# Mutating a minibinder against a 4'-phosphopantetheinyl transferase N-terminal domain-containing protein

The target is a 4'-phosphopantetheinyl transferase N-terminal domain-containing protein from Pseudomonadota.

Target sequence: MQKKSSSSYHAEQVLATMLPSPPFYFEICDTPKDQRALHKSELSLITGASIKRQQDFCTGRFCAHQVLEKMGYKDIPLLADQYGAPLWPSGITGSISHSGGKAAAVAVQKKTFAH

Starting binder: SREEFSKKVFKEYDKKLEKAKTLKDFERIGFSLMLVAKEYNLIKEGKKFAKKLIKKAEENGFEEFAFFPIFIDRFYKNLN

The two are predicted to dock like this:
Amino acid sequence: MQKKSSSSYHAEQVLATMLPSPPFYFEICDTPKDQRALHKSELSLITGASIKRQQDFCTGRFCAHQVLEKMGYKDIPLLADQYGAPLWPSGITGSISHSGGKAAAVAVQKKTFAH
Amino acid sequence: SREEFSKKVFKEYDKKLEKAKTLKDFERIGFSLMLVAKEYNLIKEGKKFAKKLIKKAEENGFEEFAFFPIFIDRFYKNLN
């Protein structure tokens, strides 16, 4: 009986849950958004930012909220840490990217990366 | 080892890429890679594979996928 090593177990877990049929969600948003897309608690995150930065932020957060809604998290603010990284809900990890007035977001339950 | 783990991960990504047919297939591979590379600190290997993914998607005629590398590069630069 060949016991799986720690690193081998993690690779199988990733491959079994992420690659063939992963329980992750994503959105691509190609329409620029404004402050109406934000949760009220998120408004302070763009205070004093340039018009371009505000648009990128709003479009990114719009995209992320759609992803979170698909995961069952409705009307939840996505705040930021001191480095600007999104503070995803407990048990969730994800990423937001934006460029040229477009955005993409992806998220998954952290348990997908564990056994 | 991390080298063994990385090899296994990207062998499976190569298999997925060989089977990819629809735009959605390529998108799911790309977003999966963003999450996996972040979680397991495989950014260099991830960037290398992302170039292969983009090339393959373009060879299959997916023009929309062509702007996706901008999002991947931003993600890897931000490392959140």

Every structure and every verdict on binding here comes from computation, with no experiment behind it.

## E39D and R74M

Combining E39D with R74M is predicted to be very harmful, so the starting binder remains the template, the best design so far. In it, Glu39 on helix 2 rests against the target's Phe113, while Arg74 on helix 4 lies along the target's His98 and Ser99 and hydrogen bonds to the His98 backbone.

Aspartate has less reach than glutamate, and methionine cannot donate that hydrogen bond. The variant has no reliable placement on the target, and either mutation could be responsible.

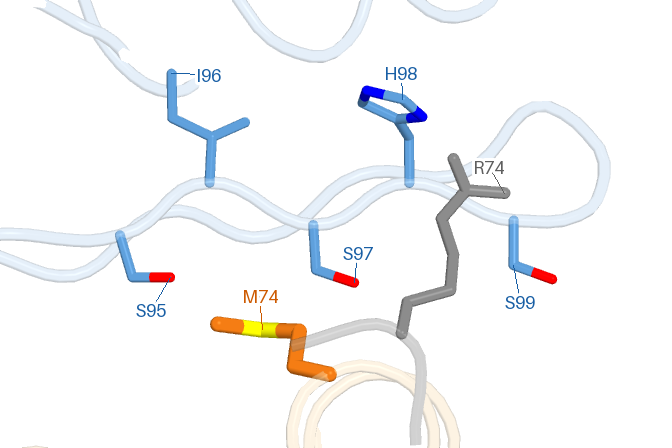
R74M beside target residues Ser95 to Ser99, with the old side chain in gray, the new one in orange and the target's residues in blue. In every panel, a dashed line is a polar contact in that particular model; the text follows the consensus of the predictions, so the two can differ.

## R28Y, M34I and P69A

With R28Y, M34I and P69A, the variant scores above the template and replaces it. Arg28 on helix 2 meets only the target's Phe26, whereas Tyr28 meets both Phe24 and Phe26. An aromatic ring plausibly suits this pair of rings better than a flexible, charged side chain does.

Ile34 only grazes the target's Ser95 and Val106, as methionine does. Position 69 has no lasting target contact, though removing a proline may steady helix 4. Binder Leu35 also gains the target's Ala107 and loses Met18, and binder Val36 loses Val14. The credit belongs to the three mutations as a group.

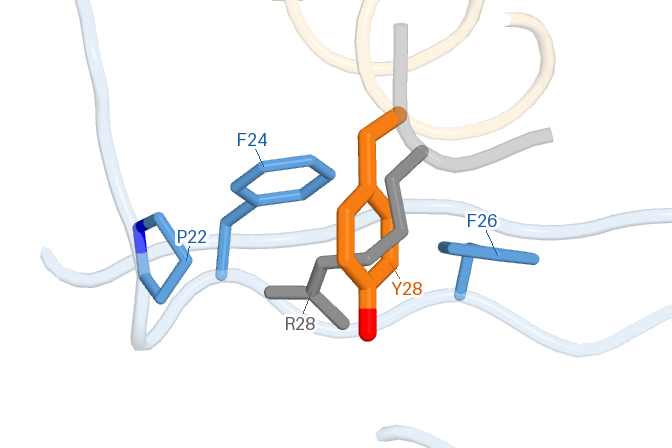
R28Y with the target's Pro22, Phe24 and Phe26.

## Y28R and F75Y

The Y28R and F75Y variant scores far below the template and cannot be positioned with confidence. Y28R removes the ring just placed against the target's Phe24 and Phe26. Phe75, on helix 4, covers two target strands, Ser95 to Ser97 and Ala104 to Val106.

Tyrosine adds a hydroxyl that may find neither room nor a partner there. Since the starting binder docks with Arg28, suspicion leans toward Tyr75, but this pair does not isolate it.

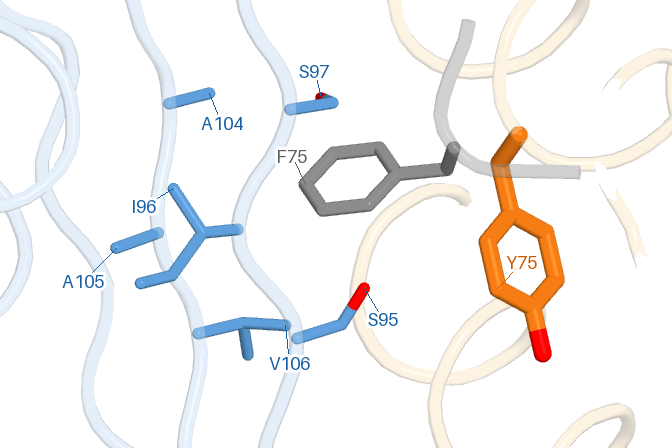
F75Y with target residues Ser95 to Ser97 and Ala104 to Val106.

## I34N, E39S and F75N

Making I34N, E39S and F75N together is predicted to be severely harmful, and no dependable complex emerges. All three put small polar side chains at the interface. Asn75 cannot cover the two strands as a phenyl ring does, Asn34 gives up a hydrophobic group near the target's Val106, and Ser39 is probably too short to reach the target's Phe113. Lost nonpolar surface is a reasonable explanation, though each mutation's share is unknown.

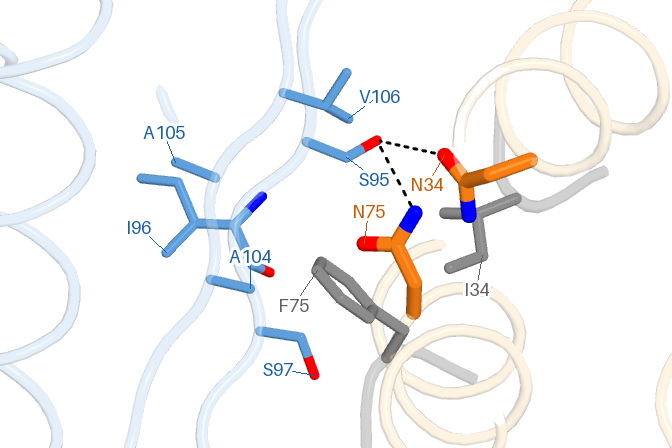
F75N and I34N with target residues Ser95 to Ser97 and Ala104 to Val106.

## Y28W

On its own, Y28W scores below the template. Tryptophan keeps tyrosine's contacts with the target's Phe24 and Phe26 and extends to Ala11 and Val14 on the target's helix, while binder Val36 picks up Phe113.

More contacts therefore need not mean a better prediction. The bulkier indole might disturb how the two proteins sit together, but the contacts alone do not explain the drop. Tyr28 stays.

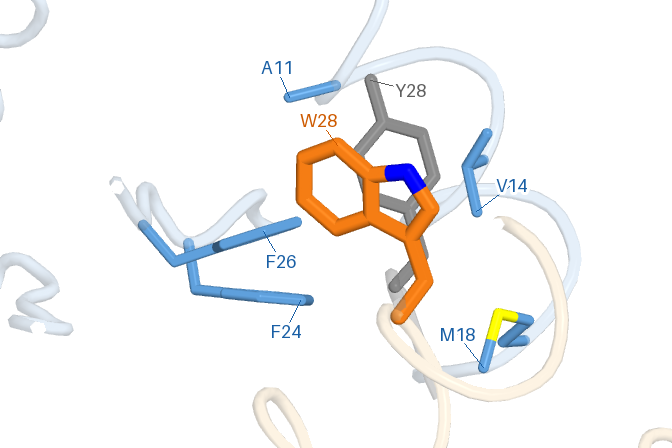
Y28W among the target's Ala11, Val14, Met18, Phe24 and Phe26.

## K8R and F31N

K8R paired with F31N is predicted to be very harmful, leaving the binding mode uncertain. Lys8 on helix 1 has no consistent target contact in this template, and arginine keeps its charge. Phe31 on helix 2, however, sits in a hydrophobic patch formed by the target's Phe26, Ile28, Ala104 and Val106.

Asparagine would leave much of that patch uncovered and bring an amide among nonpolar side chains. That makes F31N the likelier cause, although it is not tested alone.

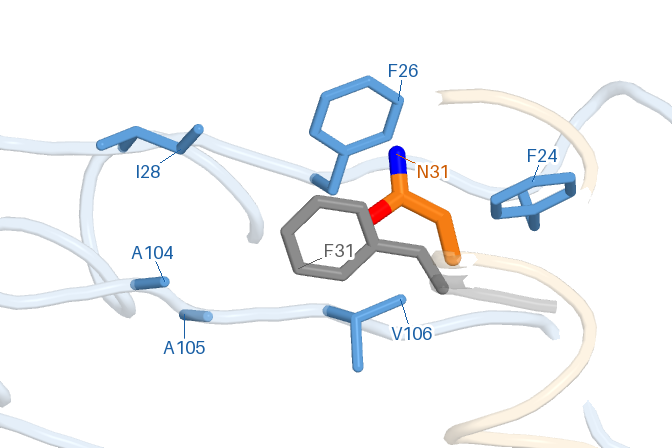
F31N, laid onto the template's pose, with the target's Phe24, Phe26, Ile28 and Ala104 to Val106.

## R74E

The charge reversal R74E is predicted to be helpful and becomes part of the template. By this stage Arg74 leans only on the target's Ser99, without its original hydrogen bond. Glu74 just brushes the target's Ser97, His98 and Ser99. Elsewhere, binder Lys8 gains the target's Ser8, and binder Asn78 loses a hydrogen bond to the backbone of the target's Ile96.

These contacts offer no clear reason for the gain. They do show that arginine is dispensable here, so its loss alone is a weak explanation for the result with E39D and R74M.

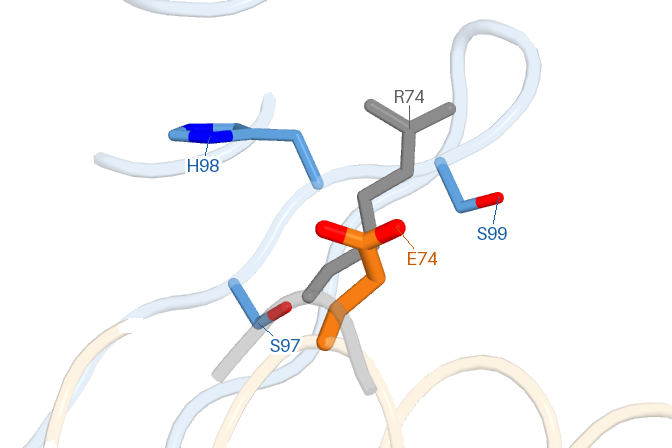
R74E next to the target's Ser97, His98 and Ser99.

## E12L

Putting in E12L gives a variant that scores below the template. Glu12 on helix 1 lies against the target's Leu15, which might seem to invite a hydrophobic replacement. Yet Leu12 leaves Leu15 and only skims the target's Leu19.

Binder Phe5, Lys8 and Phe71 also lose the target's Ala11, Ser8 and Ser97, respectively. The pattern suggests that helix 1 settles differently without the glutamate, so Glu12 is retained.

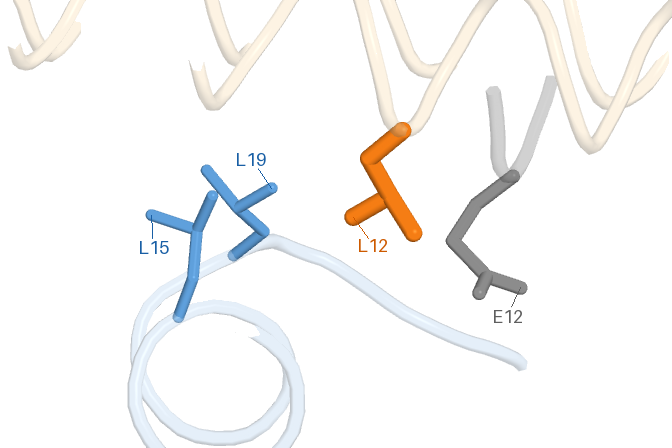
E12L near the target's Leu15 and Leu19.

## K15E

K15E is predicted to be harmful and is not kept. Neither lysine nor glutamate at this helix 1 position holds a target contact, but binder Phe5, Lys8 and Glu12 lose their contacts with the target's Ala11, Ser8 and Leu15.

The effect looks indirect. Glu15 would sit about one turn from the binder's Glu12, and repulsion between them could unsettle the helix.

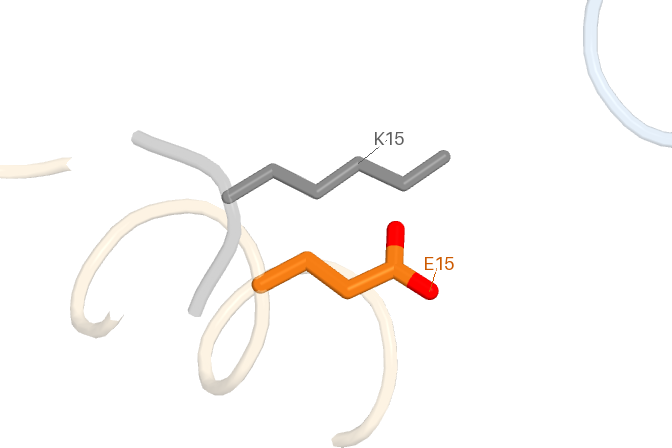
K15E, with no target residue close enough to be drawn.

## E12L and D73E

When E12L is accompanied by D73E, the variant scores below the template. This time Leu12 does reach the target's Leu15, while position 73 on helix 4 stays out of steady contact with either acid.

Binder Phe5 trades the target's Ala11 for Met18, and binder Lys8 and Lys16 lose Ser8 and Leu19. Binder Val36 gains the target's Pro20, and Tyr40 forms a hydrogen bond to the Met18 backbone. As with E12L alone, the contacts along helix 1 are rearranged, so reaching Leu15 is apparently not enough.

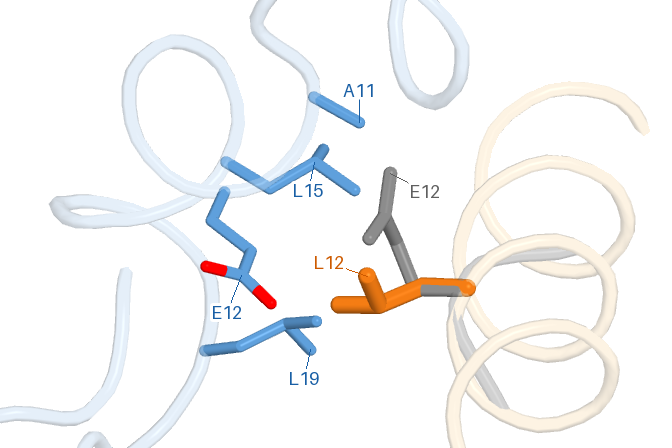
E12L with the target's Ala11, Glu12, Leu15 and Leu19, the old binder laid onto the new pose.

## F5I and F31Y

Together, F5I and F31Y are predicted to be harmful. Tyr31 holds on to the target's Phe26 and Val106 but loses Ile28 and Ala104, as might be expected if its hydroxyl fits the hydrophobic patch poorly.

On helix 1, Phe5 touches the target's Ser7 and Ala11, whereas Ile5 meets Met18. Binder Lys8 also moves from Ser8 to Met18, and binder Glu12 and Lys16 lose Leu15 and Leu19. Both sites change, so neither mutation can take all the blame.

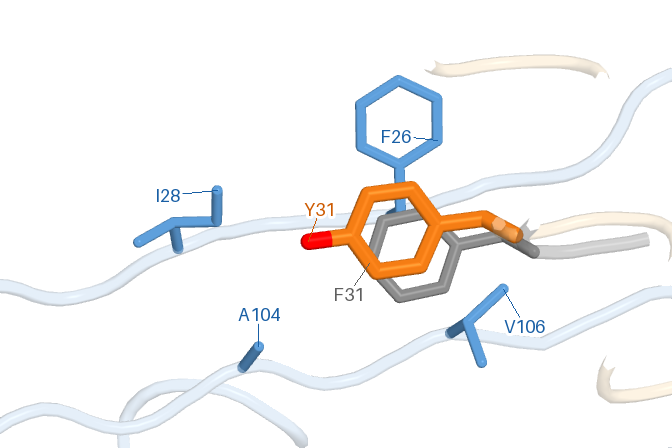
F31Y with the target's Phe26, Ile28, Ala104 and Val106.

## F5L and E12D

The variant carrying F5L and E12D scores below the template. Leu5 gives up the target's Ser7 and Ala11 for a glancing contact with Leu15, and Asp12 moves from Leu15 to Leu19. Both side chains are smaller, and they may hold helix 1 less well against the target's helix.

Farther away, binder Lys8 loses the target's Ser8, and Glu27 and Tyr28 both lose Phe26. New contacts from binder Leu35 to Thr93 and from Phe75 to Ala105 do not appear to compensate.

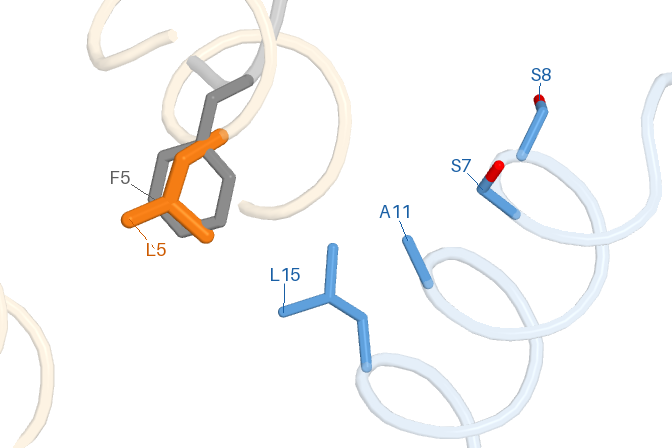
F5L with the target's Ser7, Ser8, Ala11 and Leu15.

## F49L

F49L, in helix 3, is predicted to be harmful. Neither side chain has a persistent target contact, and the only interface loss is between binder Phe71 and the target's Ser97. The larger ring may support the binder's own fold, though the contacts cannot establish this. The template keeps Phe49.

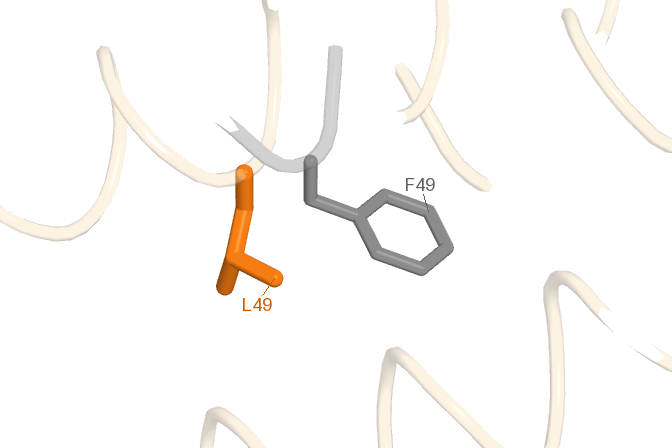
F49L, with no target residue near enough to show.

## R2K and I72Y

R2K plus I72Y scores above the template, and both are carried forward. Neither position, on helices 1 and 4 respectively, engages the target steadily before or after.

The differences appear elsewhere. The backbone of binder Phe71 gains a hydrogen bond to the target's Ser97, binder Ser32 reaches Leu19, and Tyr40 reaches Val14. Meanwhile binder Tyr28 loses Phe24 and Leu35 loses Ala107. A small adjustment in how the helices sit could account for the gain, but it cannot be assigned to either mutation.

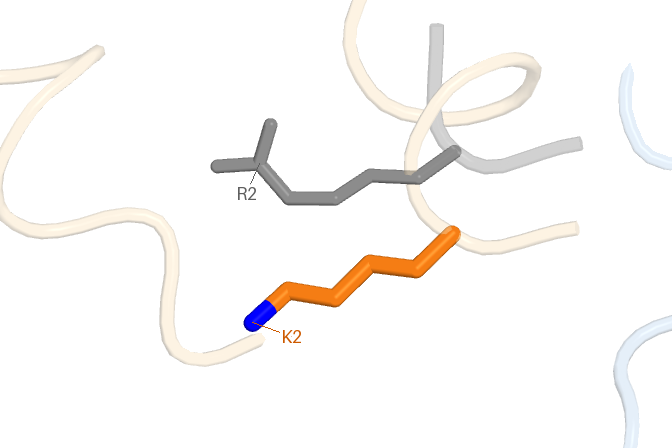
R2K, with no target residue within drawing distance.

## E27D and L35M

The conservative substitutions E27D and L35M, both on helix 2, score far below the template. Asp27 still touches the target's Phe26. Leu35 nestles among the target's Met18, Phe24, Val106 and Val108, but Met35 keeps only Val106 and adds Thr93.

Binder Glu12, Tyr28 and Ser32 also lose the target's Glu12, Phe26 and Met18, respectively. Branched leucine seems to fill this hollow better than linear methionine, although E27D may contribute too.

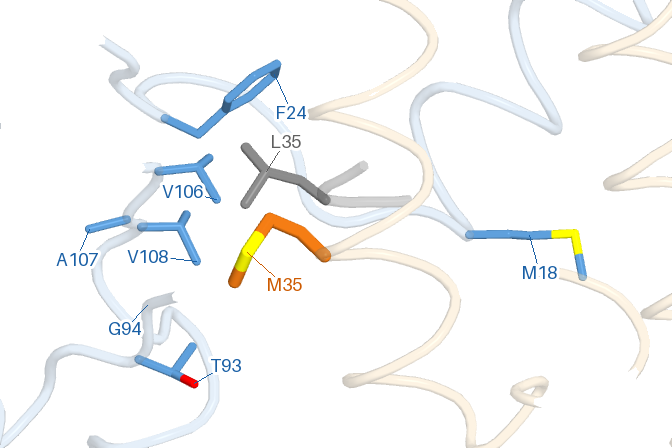
L35M with the target's Met18, Phe24, Thr93, Gly94 and Val106 to Val108.

## F71L and D73E

F71L with D73E is predicted to be helpful, and this variant becomes the template. Leu71 on helix 4 preserves the backbone hydrogen bond to the target's Ser97 and the contacts with Lys102 and Ala103. It exchanges phenylalanine's packing against Ser97 and Ala104 for His98 and Ser99.

Binder Phe68 now reaches the target's Asp30 and Lys102, and Leu35 regains Ala107. The smaller leucine may let helix 4 settle more closely. Glu73 has no stable target contact and also occurs in a lower-scoring variant, which points toward F71L without proving it.

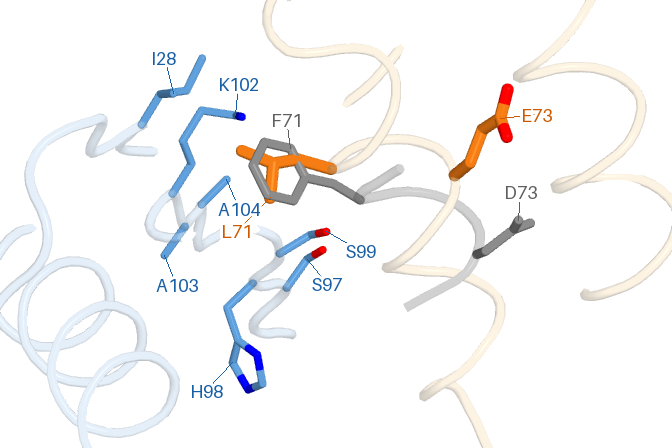
F71L and D73E with the target's Ile28, Ser97 to Ser99 and Lys102 to Ala104.

## E27D and E39K

Pairing E27D with E39K is predicted to be strongly harmful, with no trustworthy docking, and the template is unchanged. Glu27 rests against the target's Phe26 and Glu39 against its Phe113. One mutation shortens a side chain, and the other reverses a charge next to the binder's own Lys38. Both positions are also altered in earlier variants that score far below their templates, always with other mutations, so their effects remain entangled.

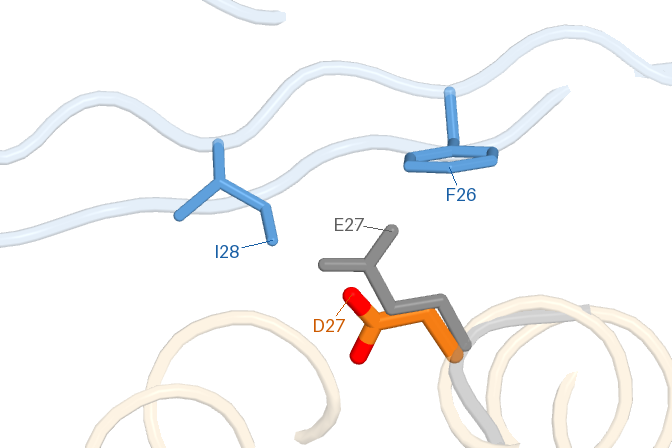
E27D, laid onto the template's pose, with the target's Phe26 and Ile28.

## The resulting design

The best design carries R2K, R28Y, M34I, P69A, F71L, I72Y, D73E and R74E. It scores far above the starting binder, and its interface is predicted with confidence.

Final binder: SKEEFSKKVFKEYDKKLEKAKTLKDFEYIGFSLILVAKEYNLIKEGKKFAKKLIKKAEENGFEEFAFFAILYEEFYKNLN

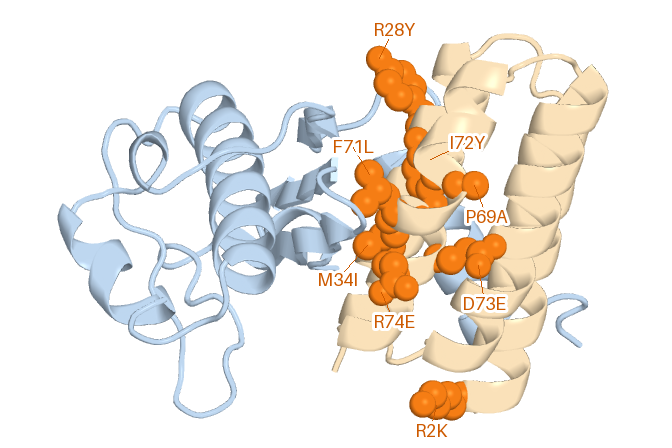
The whole final complex, with the target in pale blue, the binder in pale orange and side chains that differ from the start as orange spheres.

## What the predictions favor against this target

The predictions favor a hydrophobic center laid across the target's strands. Binder Phe31 covers Phe24, Phe26, Ile28, Ala104 and Val106, Leu35 fills the hollow by Met18 and Val108, and Phe75 spans Ser95 to Ser97 and Ala104. Variants that make either ring more polar, or put methionine at 35, all score lower, though each carries other mutations.

Around that center, the favored binder has tyrosine at 28 against the target's Phe26, leucine at 71 beside His98 and Ser99, and glutamate at 74. Hydrogen bonds run from binder Lys38 to the target's Gly94 backbone and from the Leu71 backbone to the target's Ser97. Along the target's helix, the predictions favor keeping binder Phe5 by Ala11 and Glu12 by Leu15, even though the latter lies close to the target's own Glu12. Binder Glu27 and Glu39 are also best left alone, on less direct evidence.

The clearest things to avoid are those tested singly: tryptophan at 28, leucine at 12, glutamate at 15 and leucine at 49. The last two make no steady contact with the target, so the predictions also favor care with residues that may hold the binder's helices in place.